User: Which surface does this antibody Fv cover on its target, a 2Fe-2S ferredoxin-type domain-containing protein from Paramecium?

Target: MQRIHNFFRFSKKIRLYVQSEINPQIKLTIDATEGEVLAKELKRHKVPLPFECGFSCSCSTCSVLIANSNDFSNIQIAQPQSQEEINVLTTEGKGGRVRLSCQINVCKELDGVTLLI

Starting Fv: VH: EVQLVESGAEVKKPGSSVKVSCKASGYTFTKYILHWVRQAPGQGLEWMGGIIPKSGKAYYAQKFQGRVTITADESTSTAYMELSSLRSEDTAVYYCARDNGLGGRGLDVWGQGTTVTVSS VL: QSALTQPASVSGSLGQSVTISCTGTSSNIGAGGFVSWYQQHPGKAPNLMIYENNRASGVSNRFSGSKSGNTASLTISGLQAEDEADYYCSSLLIGVNLVFGGGTKLTVL

Predicted complex (target, then binder):
Amino acid sequence: MQRIHNFFRFSKKIRLYVQSEINPQIKLTIDATEGEVLAKELKRHKVPLPFECGFSCSCSTCSVLIANSNDFSNIQIAQPQSQEEINVLTTEGKGGRVRLSCQINVCKELDGVTLLI
Amino acid sequence: EVQLVESGAEVKKPGSSVKVSCKASGYTFTKYILHWVRQAPGQGLEWMGGIIPKSGKAYYAQKFQGRVTITADESTSTAYMELSSLRSEDTAVYYCARDNGLGGRGLDVWGQGTTVTVSS
Amino acid sequence: QSALTQPASVSGSLGQSVTISCTGTSSNIGAGGFVSWYQQHPGKAPNLMIYENNRASGVSNRFSGSKSGNTASLTISGLQAEDEADYYCSSLLIGVNLVFGGGTKLTVL
């Protein structure tokens, strides 16, 4: 008798969405593992971002825009930006509801969130 | 009823500091970002900084960096703004305001304002 | 040094419409940033009127907001005497950091 166990019951998945207004063919559903670095989970799911600095908060190529303003507020409260992240984004001319995905851990506040790339 | 109640008016000498309080009631203090906005006589609104009360993380406008300190006390649902090295151009009304979602619903609740006068 | 530019003043006659502009950049209004609008009567705290393109609770349907590119607009139709006030736009600059426009004085003739 083959036993198939649901061992991922201790591995909580958070469902989020990735879209691009520039390339409308990009519409992805991501089941990201809670606690992991968001940028790593986006890369694992083949999200087409460059990730040039290897998640070190030294470039903005992992940047994402949070589509919904209430979702952005919840993320900012749960995982506030460091001054270093703000400096990187400011230097790159990126503002608004933007975050570096390498500076966010997958968390419940990302559930159902749409990220724009 | 959601309210922000600020401390009373202050008269200060140049070079001193002022600390304004903002007591929140009628909502969950740690669920919202709180901002400080000032307005000099006859002038526009000027954002000074804000705080995420849950973490205590504060952010400041570059103009005020080094002179302003914003804190929050979750146990009393009270935020504070302290401005040091006061000058006559710091004479203004100081508002606290609740951010209802960083653009989701704007600054929907304002304190009544605290007048700070800096004169010799 | 406001990143949001408003005209210093606008005027309109009773019963007419006026539009107040708020111009930012691709880094704030144009980057999916929100715009909110505040009305301020003399001696009073600002009052939220518009957030994005929605009216705040209790705000007359004479007030509407719109956004195109890097510019947001507040339109007030059917002008009434009590609409005479200062009007400010605001947007998210970065993180939690907000910015206000310089303000527009509306005179009702």

Expert: It covers helices bearing target Phe72, Ile77, Ile86 and Leu89, plus loops around Pro80 and Arg97. The heavy chain (HC) gathers around target Ile77 and Pro80, while the light chain (LC) meets target Ile86 and Leu89 and hydrogen-bonds to the Arg97 loop. Numbering runs sequentially along each chain. Every structure and effect on binding here comes from a model's assessment of the interface, not from measurement.

User: What does HC Gly101→Glu/HC Gly103→Leu/LC Ile94→Leu do as a first step?

Expert: It is predicted to be strongly deleterious, so the start remains the running best. Both CDR-H3 glycines graze the helix at target Ser69, and LC Ile94 rests against target Ile86 and Leu89. The variant cannot be placed reliably. Larger side chains may crowd CDR-H3, but no single substitution can be blamed.

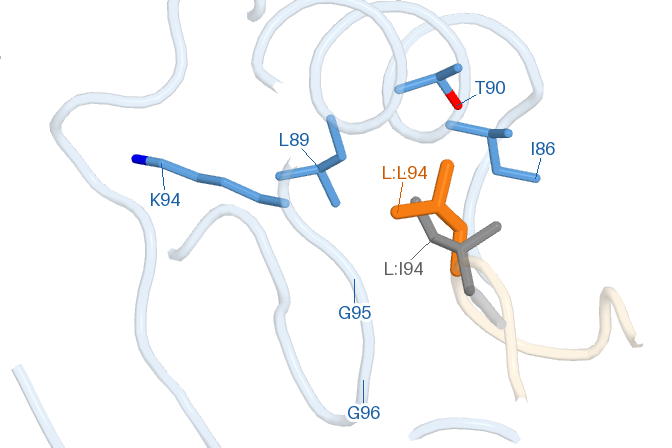
LC Ile94→Leu near target Ile86, Leu89 and Thr90, with the old side chain gray, the new one orange and target residues blue. Only one of the repeated predictions is pictured each time, with dashes for its possible hydrogen bonds; a bond that most other predictions lack is treated as absent in the text.

User: What about HC Arg105→Gln?

Expert: The predicted effect is positive, and this becomes the running best. Arginine has no stable target partner, whereas glutamine hydrogen-bonds to target Ser73. A shorter, neutral amide probably suits this polar spot better.

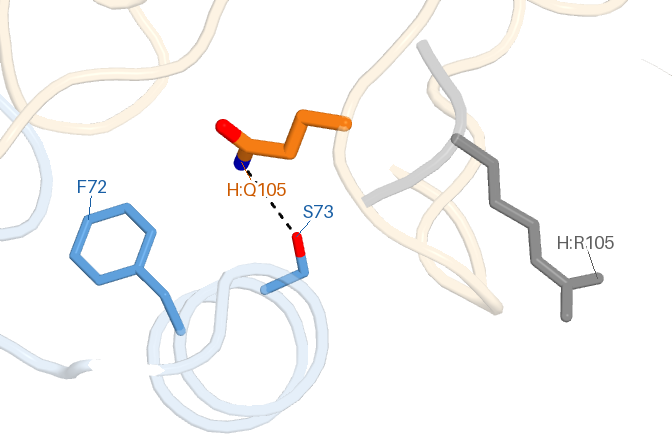
HC Arg105→Gln beside target Phe72 and Ser73, with the old binder overlaid on the new pose.

User: And adding HC Tyr32→His/HC Tyr59→Lys/LC Ser27→Pro?

Expert: That variant is far less likely to bind, by the model, and is dropped. In the running best, HC Tyr59 hydrogen-bonds to the target's Gln81 backbone and leans on its Ile86. HC Tyr32 brushes target Ile77, and LC Ser27 lies against target Gly95. No dependable pose emerges afterward, so losing HC Tyr59's double role is only one plausible cause.

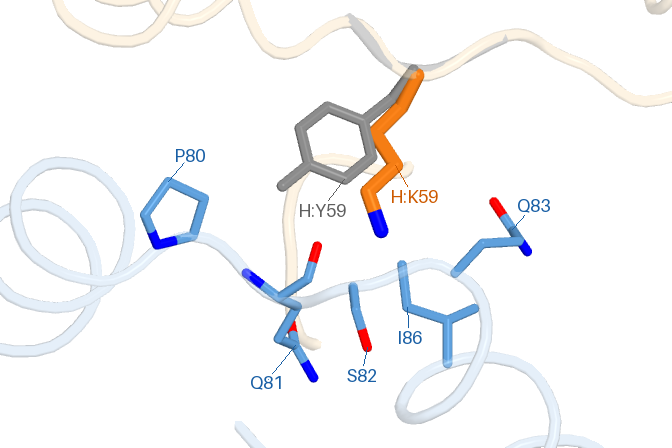
HC Tyr59→Lys, overlaid on the earlier pose, near target Gln81 and Ile86.

User: How does HC Gly103→Ser/LC Ala31→Val/LC Gly32→Tyr fare?

Expert: It is predicted to be very damaging and is not kept. The backbones of LC residues 31 to 33 lose their hydrogen bonds to target Arg97. In exchange, LC Tyr32 meets target Leu65, the HC Ser103 backbone bonds to target Asn70, and LC Glu52 forms a salt bridge with target Arg97. These gains apparently cannot replace CDR-L1's backbone grip.

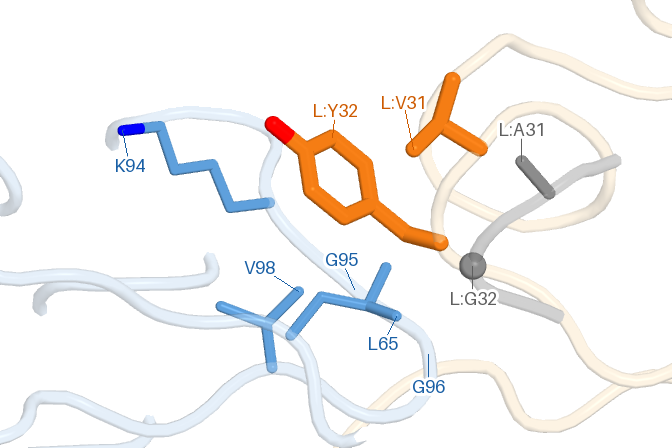
LC Ala31→Val/LC Gly32→Tyr with target Leu65, Gly96 and Val98.

User: What happens with HC Lys31→Val/HC Leu102→Tyr?

Expert: This is expected to be a much weaker binder, so the running best stands. Beforehand, HC Lys31 skims target Ile77 and the HC Leu102 backbone hydrogen-bonds to target Asn70. Tyrosine may be too bulky against that helix, but the variant's placement is too uncertain to tell.

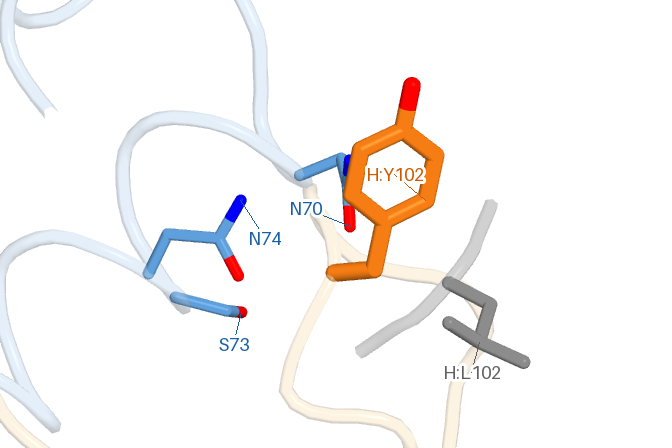
HC Leu102→Tyr, superposed on the earlier pose, beside target Asn70, Ser73 and Asn74.

User: And LC Gly95→Ile alone?

Expert: The predicted effect is strongly negative, and glycine stays. Its backbone hydrogen-bonds to target Gln81, while the isoleucine variant finds no convincing pose. This CDR-L3 position probably needs glycine's small size or its unusual backbone freedom.

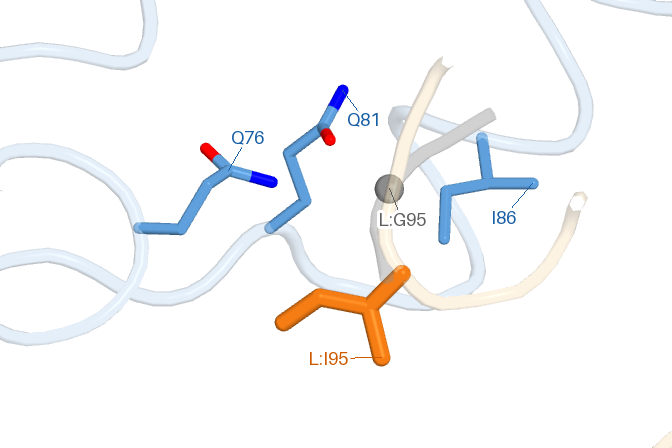
LC Gly95→Ile, set on the earlier pose, among target Gln76, Gln81 and Ile86.

User: What comes of HC Ile52→Thr/LC Gly32→Gln/LC Phe34→Asn?

Expert: The step is predicted to be highly deleterious and is set aside. HC residue 52 loosens from target Ile77 and Pro80, HC Lys54 leaves target Ile77, and LC residue 34 now only grazes target Ser69. LC Gln32 keeps the backbone bond to target Arg97, adds a bond to the target's Gly95 backbone and touches its Val98. The lost packing seems to outweigh these additions.

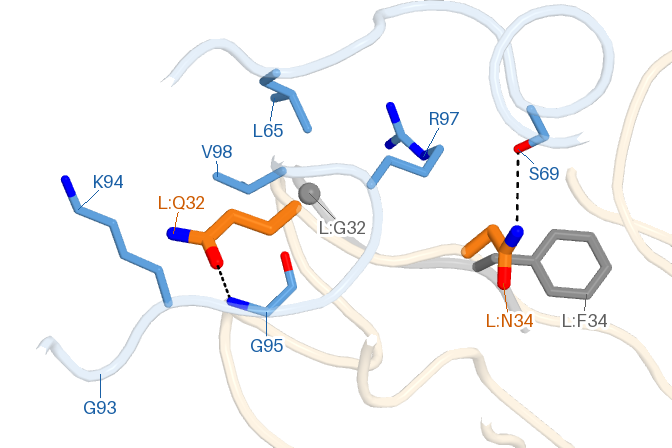
LC Gly32→Gln/LC Phe34→Asn with target Ser69, Gly95, Arg97 and Val98.

User: How about HC Lys57→Thr/LC Ser27→Leu?

Expert: The pair is predicted to be beneficial and joins HC Gln105 in the running best. HC Thr57 sits against target Pro80, as lysine does. LC residue 27 trades target Gly95 for Gly93 and Lys94, while CDR-L1's bonding to target Arg97 rearranges and partly lapses. The contacts do not reveal which substitution helps.

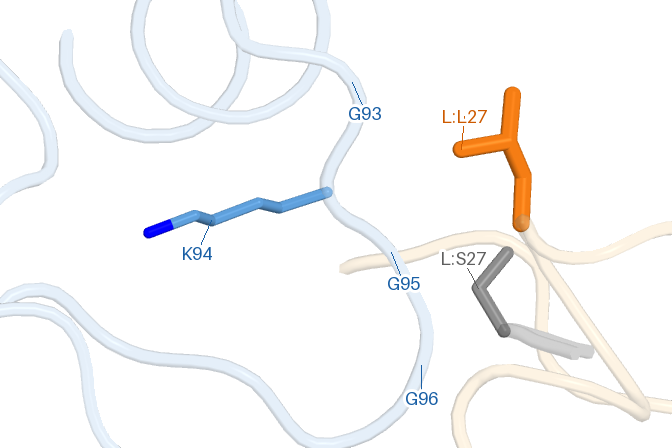
LC Ser27→Leu beside target Gly93, Lys94 and Gly95.

User: What does HC Gln105→Arg/LC Leu27→Ser/LC Ile94→Gly do?

Expert: By the model, it makes binding far less likely, and it is discarded. LC Ile94 nestles among target Ile86, Leu89, Thr90 and Val98; glycine instead makes backbone bonds to target Gln81 and Lys94. LC Ser27 bonds to the target's Gly93 backbone, HC residue 105 loses a faint touch on target Ser69, and HC Ile33 and Lys54 leave target Ile77. Neighboring LC residues gain some packing, but removing the isoleucine is plausibly costly, though the two reversions cloud that inference.

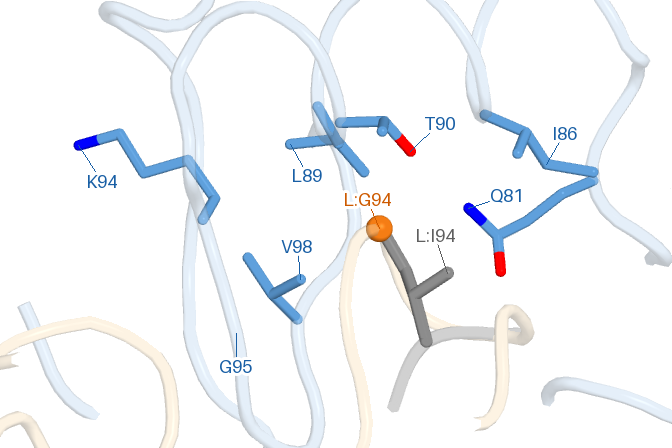
LC Ile94→Gly amid target Ile86, Leu89, Thr90 and Val98.

User: And HC Leu102→Pro/HC Gly103→Asp/LC Leu27→Ser?

Expert: This is expected to be a stronger binder and becomes the running best. Neither HC position has a lasting contact beforehand; now HC Pro102 presses on target Ser73 and Ile77, and HC Asp103 brushes target Asn70. LC Ser27 returns to target Gly95, and the backbones of LC residues 31 to 33 all bond to target Arg97. Proline may also stiffen CDR-H3, though the credit cannot be divided.

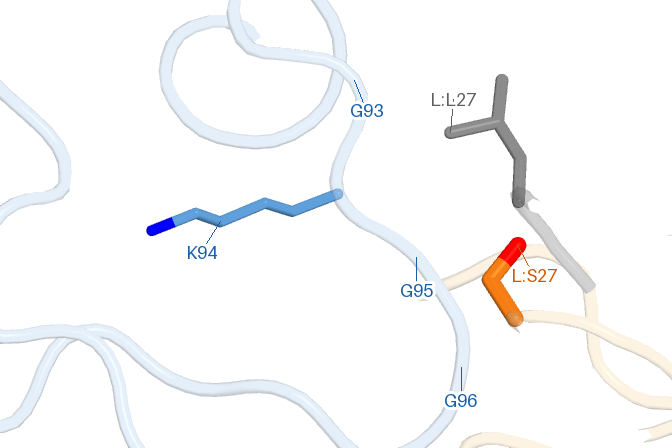
LC Leu27→Ser alongside target Gly93, Lys94 and Gly95.

User: What is the effect of LC Gly33→Ala?

Expert: It is predicted to be deleterious, so glycine is retained. The backbone bonds from LC residues 31 and 33 to target Arg97 disappear, although LC Ser27 and Glu52 gain bonds to target Gly93 and Ser69, respectively. Even a methyl group appears to disturb the loop's fit.

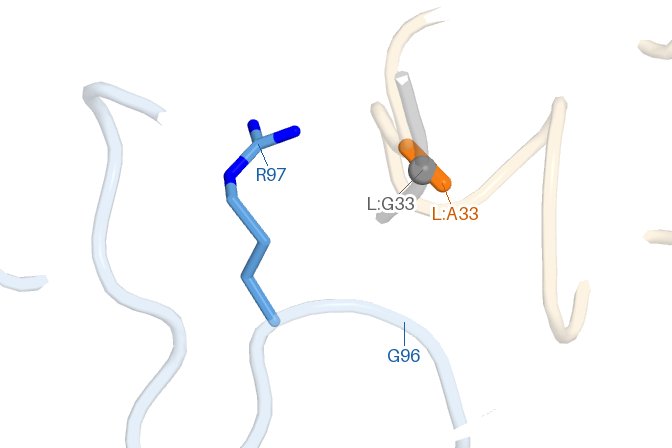
LC Gly33→Ala next to target Gly96 and Arg97.

User: What about LC Gly95→Ile/LC Val96→His?

Expert: This step is predicted to be severely damaging and is not carried forward. Both original residues lightly touch target Gln76, and the glycine also skirts target Phe72, Gln81 and Ile86. The variant has no trustworthy pose, consistent with the earlier result for isoleucine alone; histidine's share is unknown.

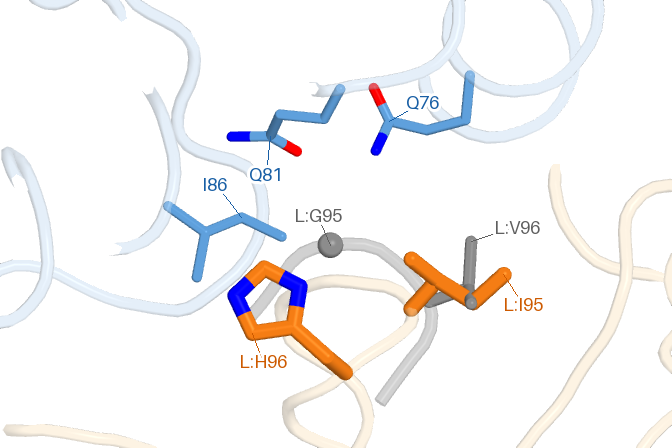
LC Gly95→Ile/LC Val96→His, overlaid on the earlier pose, near target Gln76, Gln81 and Ile86.

User: How does HC Tyr32→Pro/LC Phe34→Tyr compare?

Expert: A much weaker binder is expected, leaving the running best unchanged. The pose shifts, with LC residue 34 moving from target Ser69 to Arg97. HC residues 32 and 33 lose target Ile77, which HC Lys31 picks up, and HC Pro102 leaves target Ser73. Either a distorted CDR-H1 or the added hydroxyl could be responsible.

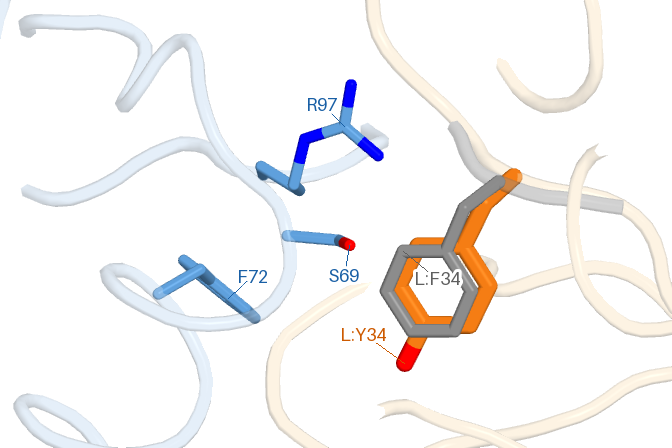
LC Phe34→Tyr with target Ser69, Phe72 and Arg97.

User: And HC Gly101→Ile?

Expert: Its predicted effect is negative, so it is not adopted. Glycine's backbone bond to target Asn70 gives way to isoleucine lying on target Ser73. HC Pro102 loses that serine but bonds to target Asn70, and HC Gln105 bonds to target Ser73. This reshuffling does not clearly explain the decline.

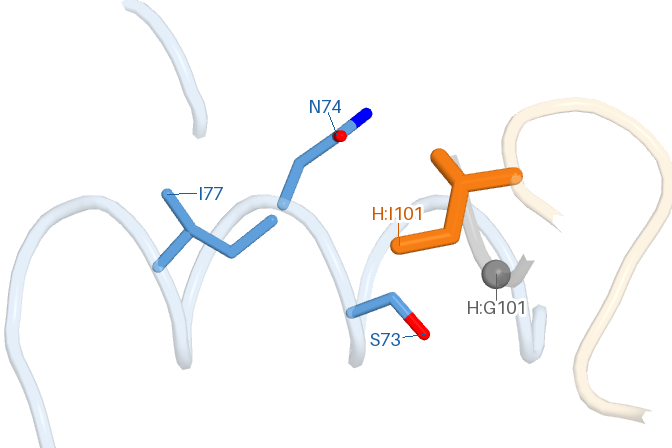
HC Gly101→Ile near target Ser73, Asn74 and Ile77.

User: What happens with HC Thr57→Asn/LC Gly95→His?

Expert: The variant is far less likely to bind, by the model, and the running best holds. HC Thr57 rests on target Pro80 and LC Gly95 lies close to target Gln76, Gln81 and Ile86, but the new complex cannot be modelled with confidence. Crowding by histidine would fit the isoleucine results, although asparagine may contribute.

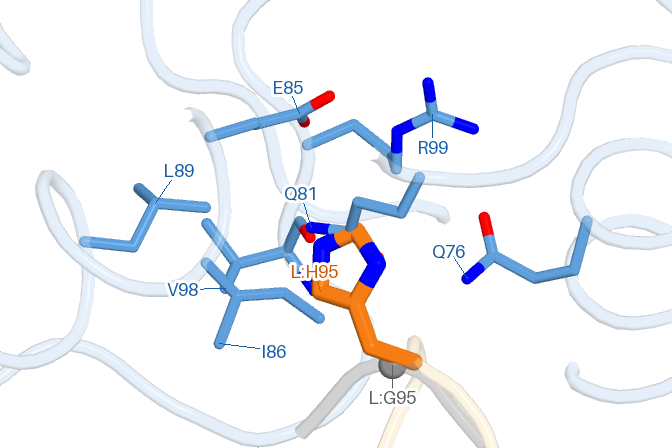
LC Gly95→His, superposed on the earlier pose, among target Gln76, Gln81 and Ile86.

User: Which design is best overall?

Expert: The one carrying HC Lys57→Thr/HC Leu102→Pro/HC Gly103→Asp/HC Arg105→Gln, with the starting LC. Its interface is confidently modelled, and it is expected to be a much stronger binder than the start.

Final Fv: VH: EVQLVESGAEVKKPGSSVKVSCKASGYTFTKYILHWVRQAPGQGLEWMGGIIPKSGTAYYAQKFQGRVTITADESTSTAYMELSSLRSEDTAVYYCARDNGPDGQGLDVWGQGTTVTVSS VL: QSALTQPASVSGSLGQSVTISCTGTSSNIGAGGFVSWYQQHPGKAPNLMIYENNRASGVSNRFSGSKSGNTASLTISGLQAEDEADYYCSSLLIGVNLVFGGGTKLTVL

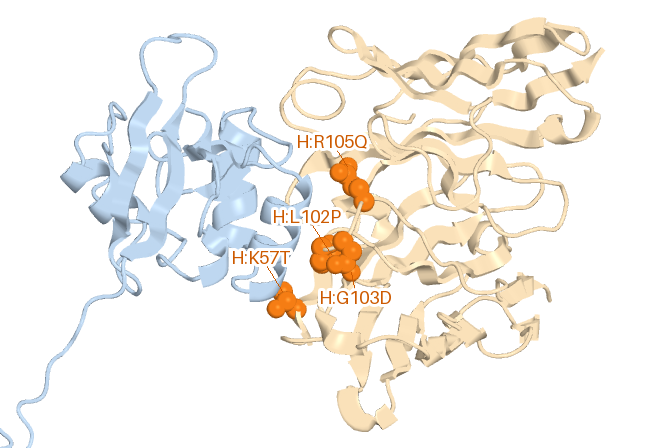
The final complex, with the target pale blue, the binder pale orange and side chains differing from the start as orange spheres.

User: So what does this target want from a binder?

Expert: The predictions favor nonpolar side chains on its hydrophobic patches: HC Ile33 and Ile52 at target Ile77, LC Leu92 at target Phe72, and LC Ile94 at target Ile86 and Leu89. The best design also keeps aromatic HC Tyr59 at target Gln81 and Ile86, and LC Phe34 at target Ser69, though neither is varied alone.

Along the target helix bearing Asn70 and Ser73, they favor glycine at HC 101, glutamine over arginine at HC 105, and HC Pro102 with Asp103, a pair supported only in combination. The target's Gly96 and Arg97 are held by backbone hydrogen bonds from LC Leu93 and the small residues at LC 31 to 33.

The clearest things to avoid are isoleucine at LC 95, and probably other bulky residues there, followed by alanine at LC 33 and isoleucine at HC 101. New contacts alone are a poor guide, since several variants gain them while losing packing or backbone bonds and are predicted to bind more weakly.